The binder covered a mostly helical surface of a bacterial carboxymuconolactone decarboxylase-like domain-containing protein. The site ran along the target's N-terminal helices and across a neighboring helix, mixing tyrosines, leucines and a methionine with lysines and acidic side chains.

Target sequence: MNYAKISPKIMNPLYKCYDEIQKCELDQSLILLVEMRTSQINGCAYCCRLHAEMGRKLGIEEEKLDKLPGWFNSRIYNQKEVLALEWCEALTIGLRDKDLNDLRERLEELFSEKELVDLTSAISVMNALNRMAISIGDHS

Starting minibinder, 82 residues: SHQANIDVLRALKDEAISKNLPSLAEILEFAIDVVREAAAEGKTAQEAAEEVVEYLQQYKDYSSTGPDVVDVIDETFKQLGF

Co-folded model of the target and the binder:
Amino acid sequence: MNYAKISPKIMNPLYKCYDEIQKCELDQSLILLVEMRTSQINGCAYCCRLHAEMGRKLGIEEEKLDKLPGWFNSRIYNQKEVLALEWCEALTIGLRDKDLNDLRERLEELFSEKELVDLTSAISVMNALNRMAISIGDHS
Amino acid sequence: SHQANIDVLRALKDEAISKNLPSLAEILEFAIDVVREAAAEGKTAQEAAEEVVEYLQQYKDYSSTGPDVVDVIDETFKQLGF
């Protein structure tokens, strides 16, 4: 389905939210890594391709993009990147069974309140867009 | 031609990516699919372009507040012949 054409009153606010995330002051390279990783976890092939294209345009190190599926066992990611990637894993896989308190406290040591809201929003919106594309989308 | 329409839409999608406009890039990818479907149905390139213009106008009405989005959509219309 072309769900953006079929239901614009619902989809356009979601795209607007996505646009505002791309304009926020949180490091855009960090946001892109997290959005790309979230898309990999959910298996959204179109979203993975889009974020890889954007990552190259933003000048993200190619090794960081290439190693992202195995980020957990790589040492090229800095402390903020590691925590943000842990956060997107926790919010995307098995959230019901997780105690987030310790991870949230570690995030609060490195991210301001606004940055944590923006990071969490980026992960949440990407999950929503991934779900739309995977379930009822026709993109290849 | 249909391929000319697709080439325009690809170029503007690449511009949207370079401007960090991922929502618009996705919408332009959907517009390419509108052209491909119109071609498969035997519609003319002009008919396909008209469908794309209607589609992008709908997005512009709801997503616009940034001059970059408006500029890319308006340039897309111009290059499709509108």
């Amino acid at each position: 389905m072309n769900y953006a054409k079929i239901s614009p009153k619902i989809m356009n606010p979601l795209y607007k939210c996505y646009d505002e995330i791309q304009k926020c002051e949180l490091d855009q390279s960090l946001i892109l890594l997290v959005e790309m990783r979230t898309s990999q976890i959910n298996g959204c092939a179109y979203c993975c391709r889009l974020h890889a294209e954007m990552g190259r345009k933003l000048g993200i190190e190619e090794e960081k993009l290439d190693k992202l599926p195995g980020w957990f066992n790589s040492r090229i990611y800095n402390q903020k990147e590691v925590l943000a990637l842990e956060w997107c894993e926790a919010l995307t896989i098995g959230l019901r069974d997780k105690d987030l308190n310790d991870l949230r406290e570690r995030l609060e040591e490195l991210f301001s309140e606004k940055e944590l809201v923006d990071l969490t929003s980026a992960i949440s919106v990407m999950n929503a867009l991934n779900r739309m594309a995977i379930s009822i989308g026709d993109h290849s | 031609s249909h391929q000319a329409n697709i080439d325009v839409l690809r170029a503007l999608k690449d511009e949207a990516i370079s401007k960090n406009l991922p929502s618009l890039a996705e919408i332009l990818e959907f517009a390419i699919d509108v052209v491909r479907e119109a071609a498969a149905e035997g519609k003319t390139a002009q008919e396909a372009a008209e469908e794309v213009v209607e589609y992008l106008q709908q997005y512009k009405d709801y997503s616009s507040t940034g001059p970059d989005v408006v500029d890319v959509i308006d340039e897309t219309f111009k290059q499709l012949g509108f």

Every structure and every effect of a sequence change described here was computed, not measured. Each variant was built from the best design so far, called the baseline, and compared with it.

## Variant 1: Ser23→Gly

Binder Ser23 sat in helix 2. Its contacts could not be assigned, because the starting design had no reliable placement on the target. Following Ser23→Gly, the binder was predicted to bind far more tightly, and this became the baseline. The Gly23 backbone hydrogen-bonded to target Asp19. Removing the side chain probably let the main chain approach that carboxylate closely.

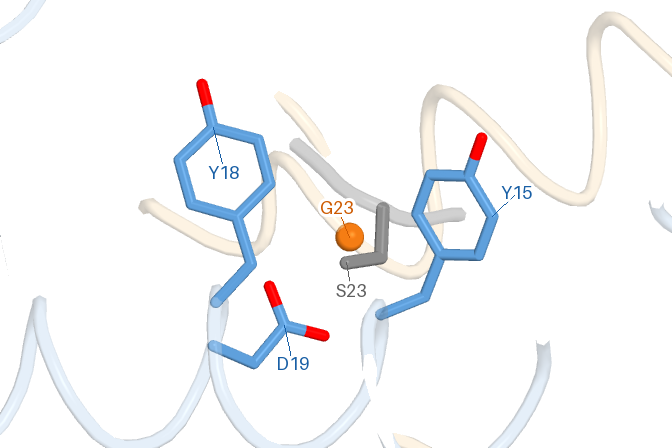
Ser23→Gly beside target Tyr15, Tyr18 and Asp19, with the old side chain in gray, the new residue in orange and target residues in blue. Only one of the repeated predictions is pictured each time, with dashes for its possible hydrogen bonds; the discussion ignores those that don't recur across predictions.

## Variant 2: Val34→Lys

Binder Val34, in helix 2, rested against target Lys5. In the prediction, Val34→Lys seemed to hurt binding, and it was not kept. The new lysine lay close to target Lys5, so a nonpolar contact had likely given way to repulsion between positive charges.

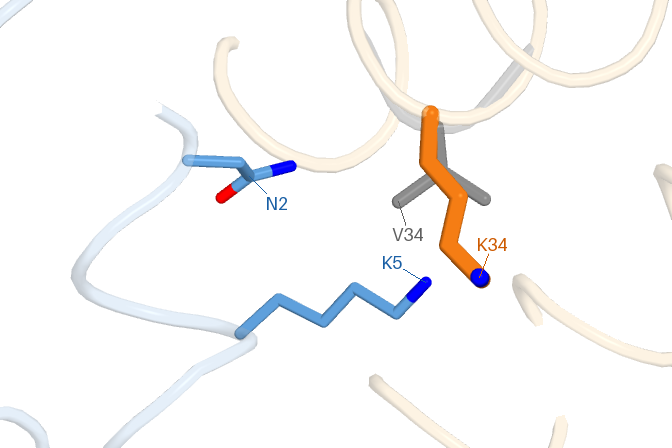
Val34→Lys with target Asn2 and Lys5.

## Variant 3: Tyr59→Gly

Binder Tyr59, in helix 3, lay against target Asn12, Tyr15 and Lys16 and shared a backbone hydrogen bond with that lysine. The Tyr59→Gly variant was predicted to lose affinity and was set aside. Glycine only grazed target Asn12, although binder Gln58 gained contact with target Pro8. Losing the ring probably left a gap, and glycine may also have weakened the helix.

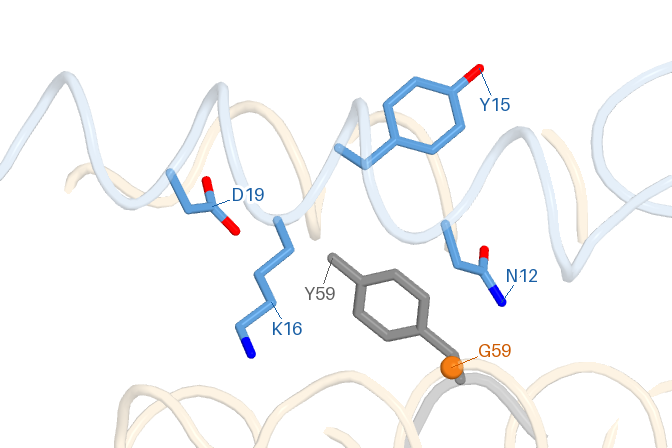
Tyr59→Gly with target Asn12, Tyr15, Lys16 and Asp19.

## Variant 4: Pro22→Ala and Tyr55→Arg

Binder Pro22, in helix 2, nestled against target Tyr18, Gln22 and Met54, while binder Tyr55, in helix 3, touched target Lys5. Together, Pro22→Ala and Tyr55→Arg left the modelled hold far looser, and the baseline stood. The binder could no longer be placed reliably. Alanine may have filled the proline's site poorly, or arginine may have repelled target Lys5, but the effects could not be separated.

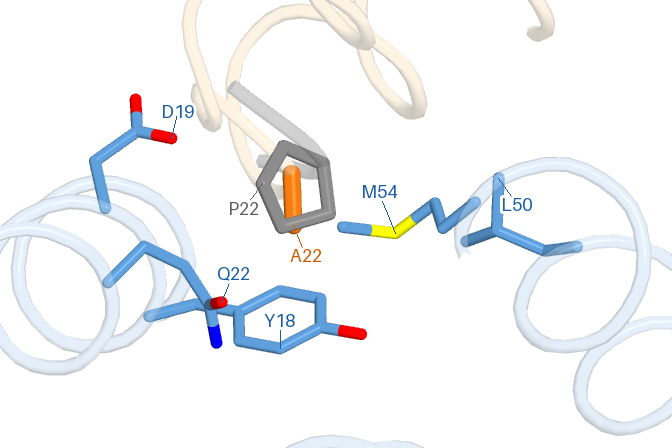
Pro22→Ala with target Tyr18, Asp19, Gln22, Leu50 and Met54.

## Variant 5: Tyr55→Gln

Binder Tyr55, lying against target Lys5, was next changed alone. Following Tyr55→Gln, the binder was expected to bind about as tightly as the baseline, which was retained. Glutamine only brushed target Asn2, Ala4 and Lys5, suggesting that the tyrosine's packing was dispensable.

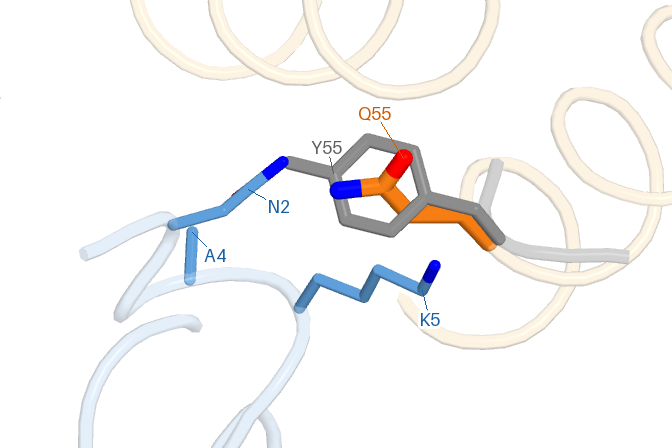
Tyr55→Gln with target Asn2, Ala4 and Lys5.

## Variant 6: Gly23→Asn

Binder Gly23 met target Asp19 through a backbone hydrogen bond. Gly23→Asn seemed to hurt predicted binding severely and was dropped. No dependable binding arrangement remained. As with the original serine, a side chain here probably obstructed the backbone's approach.

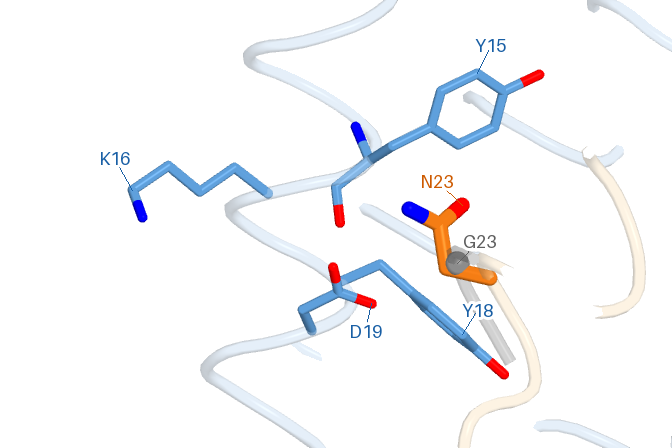
Gly23→Asn with target Tyr15, Lys16, Tyr18 and Asp19.

## Variant 7: Tyr55→Phe and Thr65→Asp

Binder Tyr55 contacted target Lys5, and binder Thr65, in a loop, hydrogen-bonded to target Lys16. The variant with Tyr55→Phe and Thr65→Asp was predicted to gain affinity, and both substitutions entered the baseline.

Phe55 lay against target Ala4 as well as Lys5, and Asp65 formed a salt bridge with target Lys16. Elsewhere, binder Asp33 gained a hydrogen bond to target His139, while binder Tyr59 lost its packing and a backbone hydrogen bond with target Lys16. The charge pair, the less polar ring or both may have helped, since neither substitution was tried alone.

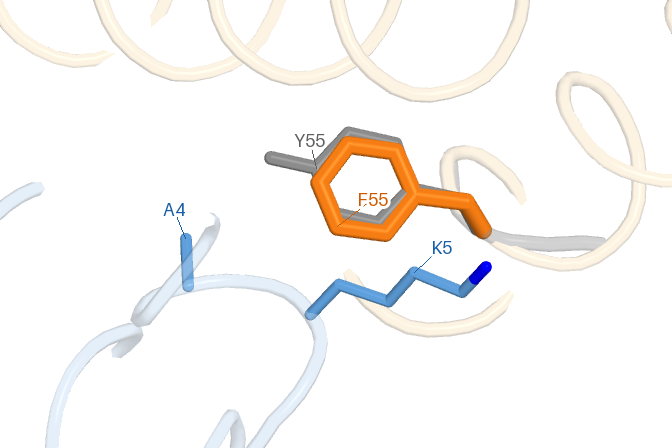
Tyr55→Phe with target Ala4 and Lys5.

## Variant 8: Gly23→His and Glu29→Tyr

In binder helix 2, Gly23 hydrogen-bonded to target Asp19 and Glu29 leaned on target Tyr46. Gly23→His with Glu29→Tyr left the computed hold much looser, and neither was kept. The complex had no trustworthy geometry. Crowding by histidine would fit the results for serine and asparagine at that position, though the new tyrosine may have contributed.

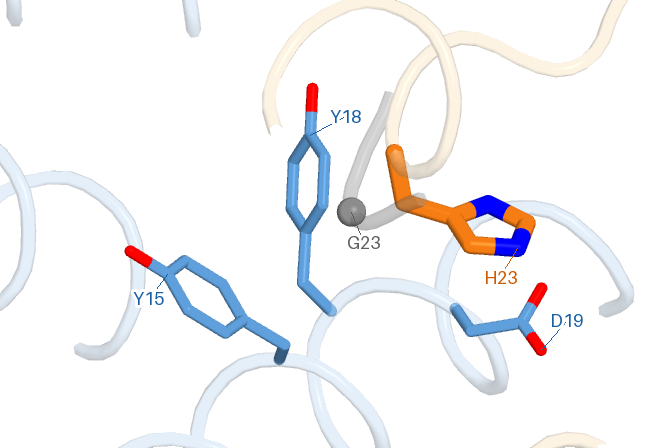
Gly23→His with target Tyr15, Tyr18 and Asp19.

## Variant 9: Glu37→Asp

Binder Glu37, in helix 2, formed a salt bridge with target Lys5. Following Glu37→Asp, the binder was predicted to bind about as tightly as before, so the baseline stayed. The shorter aspartate made no persistent target contact. The bridge apparently added little, as is common for charge pairs exposed to water.

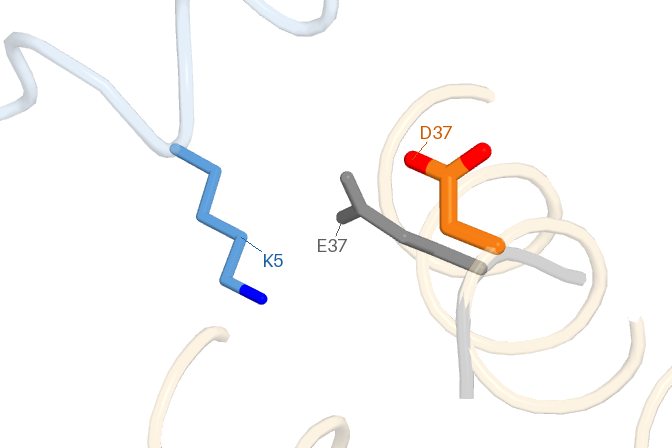
Glu37→Asp with target Lys5.

## Variant 10: Asn20→Leu and Leu21→Arg

In the loop after binder helix 1, Asn20 touched target Gln22 and Leu58, and Leu21 touched target Asp19. Asn20→Leu with Leu21→Arg appeared to hurt modelled binding, and the pair was discarded.

Leu20 kept only target Leu58, and Arg21 scarcely reached target Asp19 despite their opposite charges. Binder Ile17, Glu26 and Phe30 lost packing against target Lys57, Leu50 and Tyr15, respectively, while binder Ser18 picked up target Lys57 and binder Tyr59 picked up target Ala4. Such scattered changes suggested that the altered loop had shifted the binder's seating.

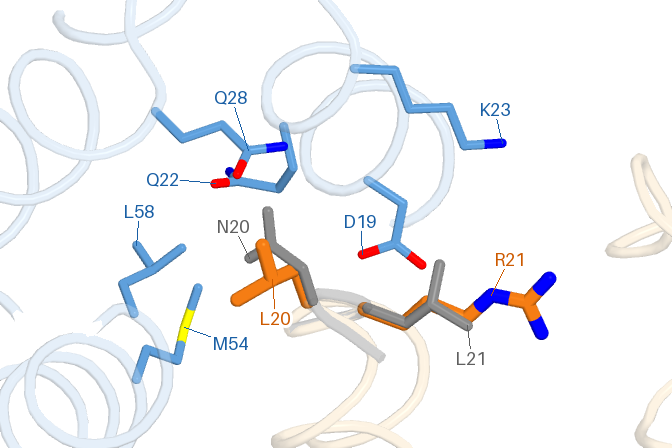
Asn20→Leu and Leu21→Arg with target Asp19, Gln22, Lys23, Gln28, Met54 and Leu58.

## Variant 11: Asp14→Pro and Gln58→Val

Binder Asp14, in helix 1, shared a backbone hydrogen bond with target Lys57, and binder Gln58, in helix 3, rested on target Pro8. The variant with Asp14→Pro and Gln58→Val showed a large loss of predicted affinity and was not carried forward.

Pro14 had no lasting target contact, and Val58 merely skimmed target Pro8 and Asn12. Binder Ile17 lost target Lys57, and binder Asp33 and Tyr59 lost hydrogen bonds to target His139 and the Lys16 backbone, respectively. Proline plausibly distorted helix 1, but valine is also a modest helix former and could have shared the cost.

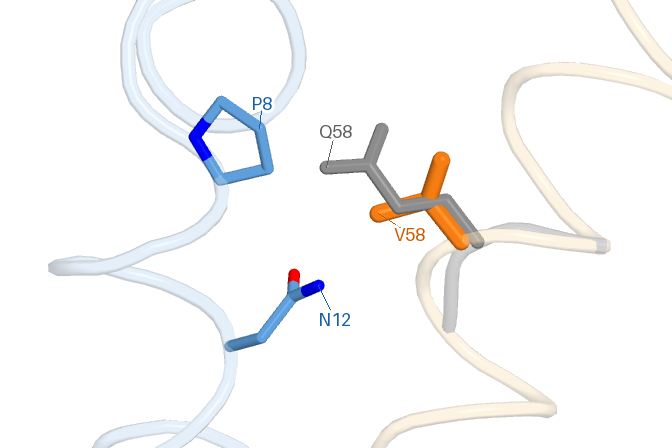
Gln58→Val with target Pro8 and Asn12.

## Variant 12: Glu29→Val

Binder Glu29 lay against target Tyr46. Glu29→Val left the predicted hold about as it was, and the baseline did not change. Valine touched target Tyr46 and His139. Binder Lys13 gained a salt bridge with target Glu53, and binder Tyr59 moved its hydrogen bond from the target's Lys16 backbone to that of Ala4, also packing there. Binder Phe30 lost target Tyr15, and binder Tyr62 lost target Asn12. The gains and losses may have cancelled.

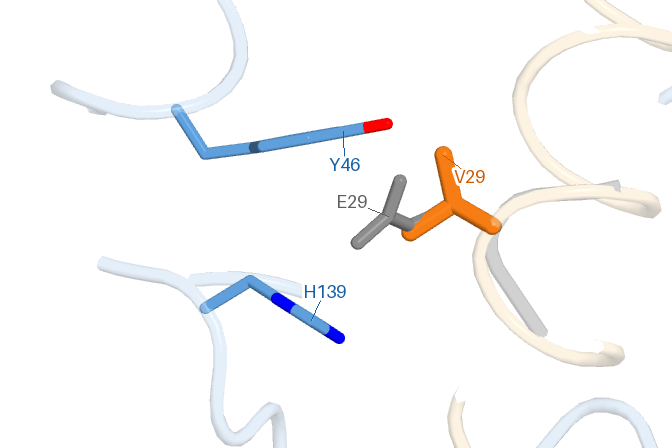
Glu29→Val with target Tyr46 and His139.

## Variant 13: Asn20→Val and Gln58→Tyr

Binder Asn20 sat against target Gln22 and Leu58, and binder Gln58 against target Pro8. Following Asn20→Val and Gln58→Tyr, the binder was expected to bind far less tightly, and both were dropped. Its position on the target became uncertain, leaving no contacts to explain the result. Valine may have disfavored a loop shape that asparagine allows, or tyrosine may have been too bulky.

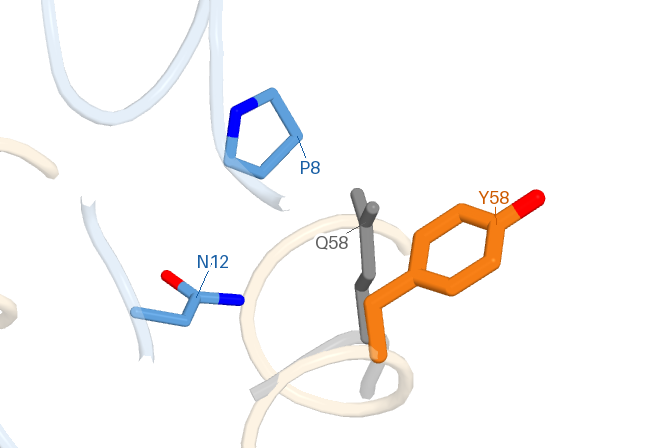
Gln58→Tyr with target Pro8 and Asn12, the variant laid onto the earlier design's pose.

## Variant 14: Tyr62→Val

Binder Tyr62, in helix 3, covered target Asn12, Pro13 and Lys16. In the prediction, Tyr62→Val seemed to help binding, and it joined the baseline. Valine kept target Asn12 and Lys16 but gave up Pro13. Binder Tyr59 regained packing against target Lys16, binder Val34 settled against target Lys5, and binder Glu26 hydrogen-bonded to target Tyr46. The smaller side chain probably let the surrounding helices fit more closely.

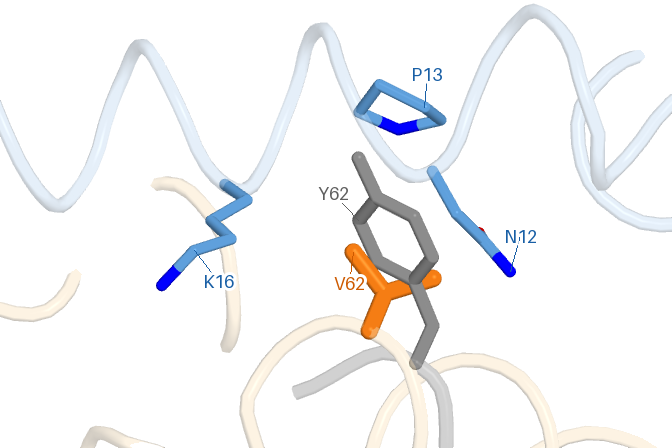
Tyr62→Val with target Asn12, Pro13 and Lys16.

## Variant 15: Ser18→Leu and Gln58→Glu

Binder Ser18, in helix 1, made glancing contact with target Lys57 and Leu58, while binder Gln58 rested on target Pro8. The variant with Ser18→Leu and Gln58→Glu was predicted to keep roughly the baseline's affinity and was not adopted. Leu18 lay against target Lys57, Glu58 retained target Pro8, and binder Asp14 gained a salt bridge with target Lys57. These added contacts did not explain the unchanged result.

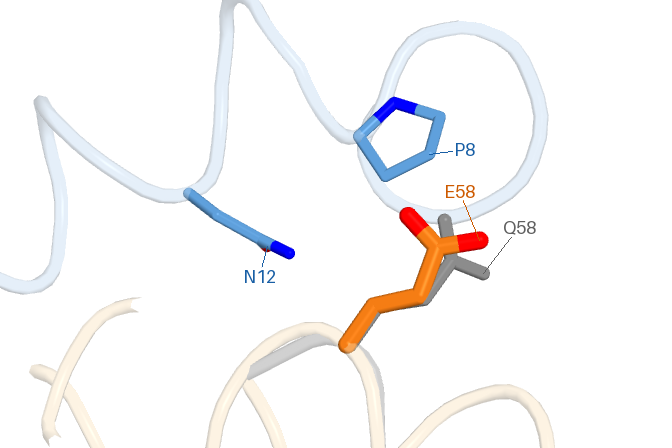
Gln58→Glu with target Pro8 and Asn12.

## Variant 16: Pro22→Tyr

Binder Pro22 occupied the patch formed by target Tyr18, Gln22 and Met54. Pro22→Tyr left the modelled hold far looser and was rejected. Tyrosine touched the same residues and added a backbone hydrogen bond to target Asp19, but binder Ile17 lost contact with target Leu50, Glu53 and Met54. The larger ring likely wedged helix 1 away from the target.

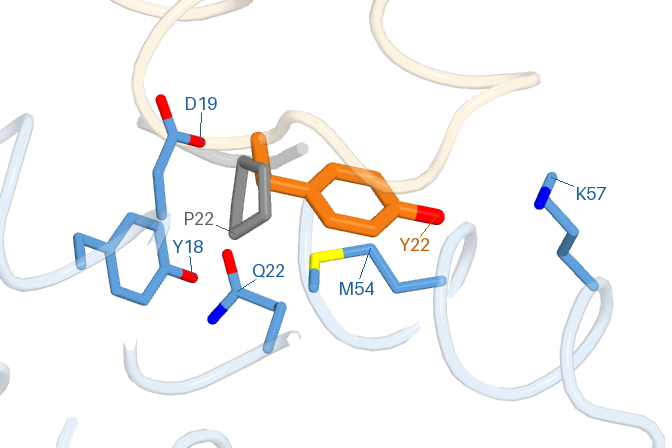
Pro22→Tyr with target Tyr18, Asp19, Gln22, Met54 and Lys57.

## The resulting design

The best design overall was variant 14, carrying Ser23→Gly, Tyr55→Phe, Tyr62→Val and Thr65→Asp. It was predicted to bind far better than the start, with a confidently modelled interface.

Final sequence: SHQANIDVLRALKDEAISKNLPGLAEILEFAIDVVREAAAEGKTAQEAAEEVVEFLQQYKDVSSDGPDVVDVIDETFKQLGF

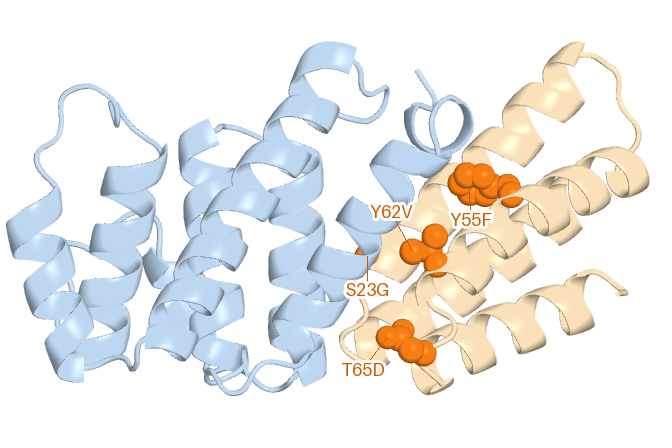
The whole final complex, with the target in pale blue, the binder in pale orange and side chains that differ from the start as orange spheres.

## What the predictions favored

The clearest preference was for a close fit at the start of binder helix 2, where the backbones of Gly23 and Leu24 hydrogen-bonded to target Asp19. Of the residues tried at position 23, only glycine gave a reliable complex. Nearby, the predictions favored compact nonpolar packing, with binder Pro22 against target Tyr18 and Met54, and binder Ile17 against target Leu50 and Met54. Binder Glu26, Ile27 and Phe30 gathered around target Tyr15, though they were never varied.

On binder helix 3, the predictions favored a large side chain at 59 and a smaller one at 62. Tyr59 spanned target Asn12, Tyr15 and Lys16 and hydrogen-bonded to target Asp19, with Val62 beside it. Binder Phe55 against target Ala4 and Lys5, and binder Asp65 opposite target Lys16, were favored as a pair. Binder Glu51 and Asp68 also formed salt bridges, with target Lys5 and Lys23 respectively, but their worth was untested. Valine at binder position 29, aspartate at 37 and glutamine at 55 were tolerated, as was Leu18 with Glu58.

The predictions argued against a side chain at binder position 23, a bulky ring at 22, glycine at 59 and a positive charge at 34 beside target Lys5. Less certainly, because the evidence came from paired substitutions, they also disfavored proline within helix 1 and changes to the binder's Asn20–Leu21 loop.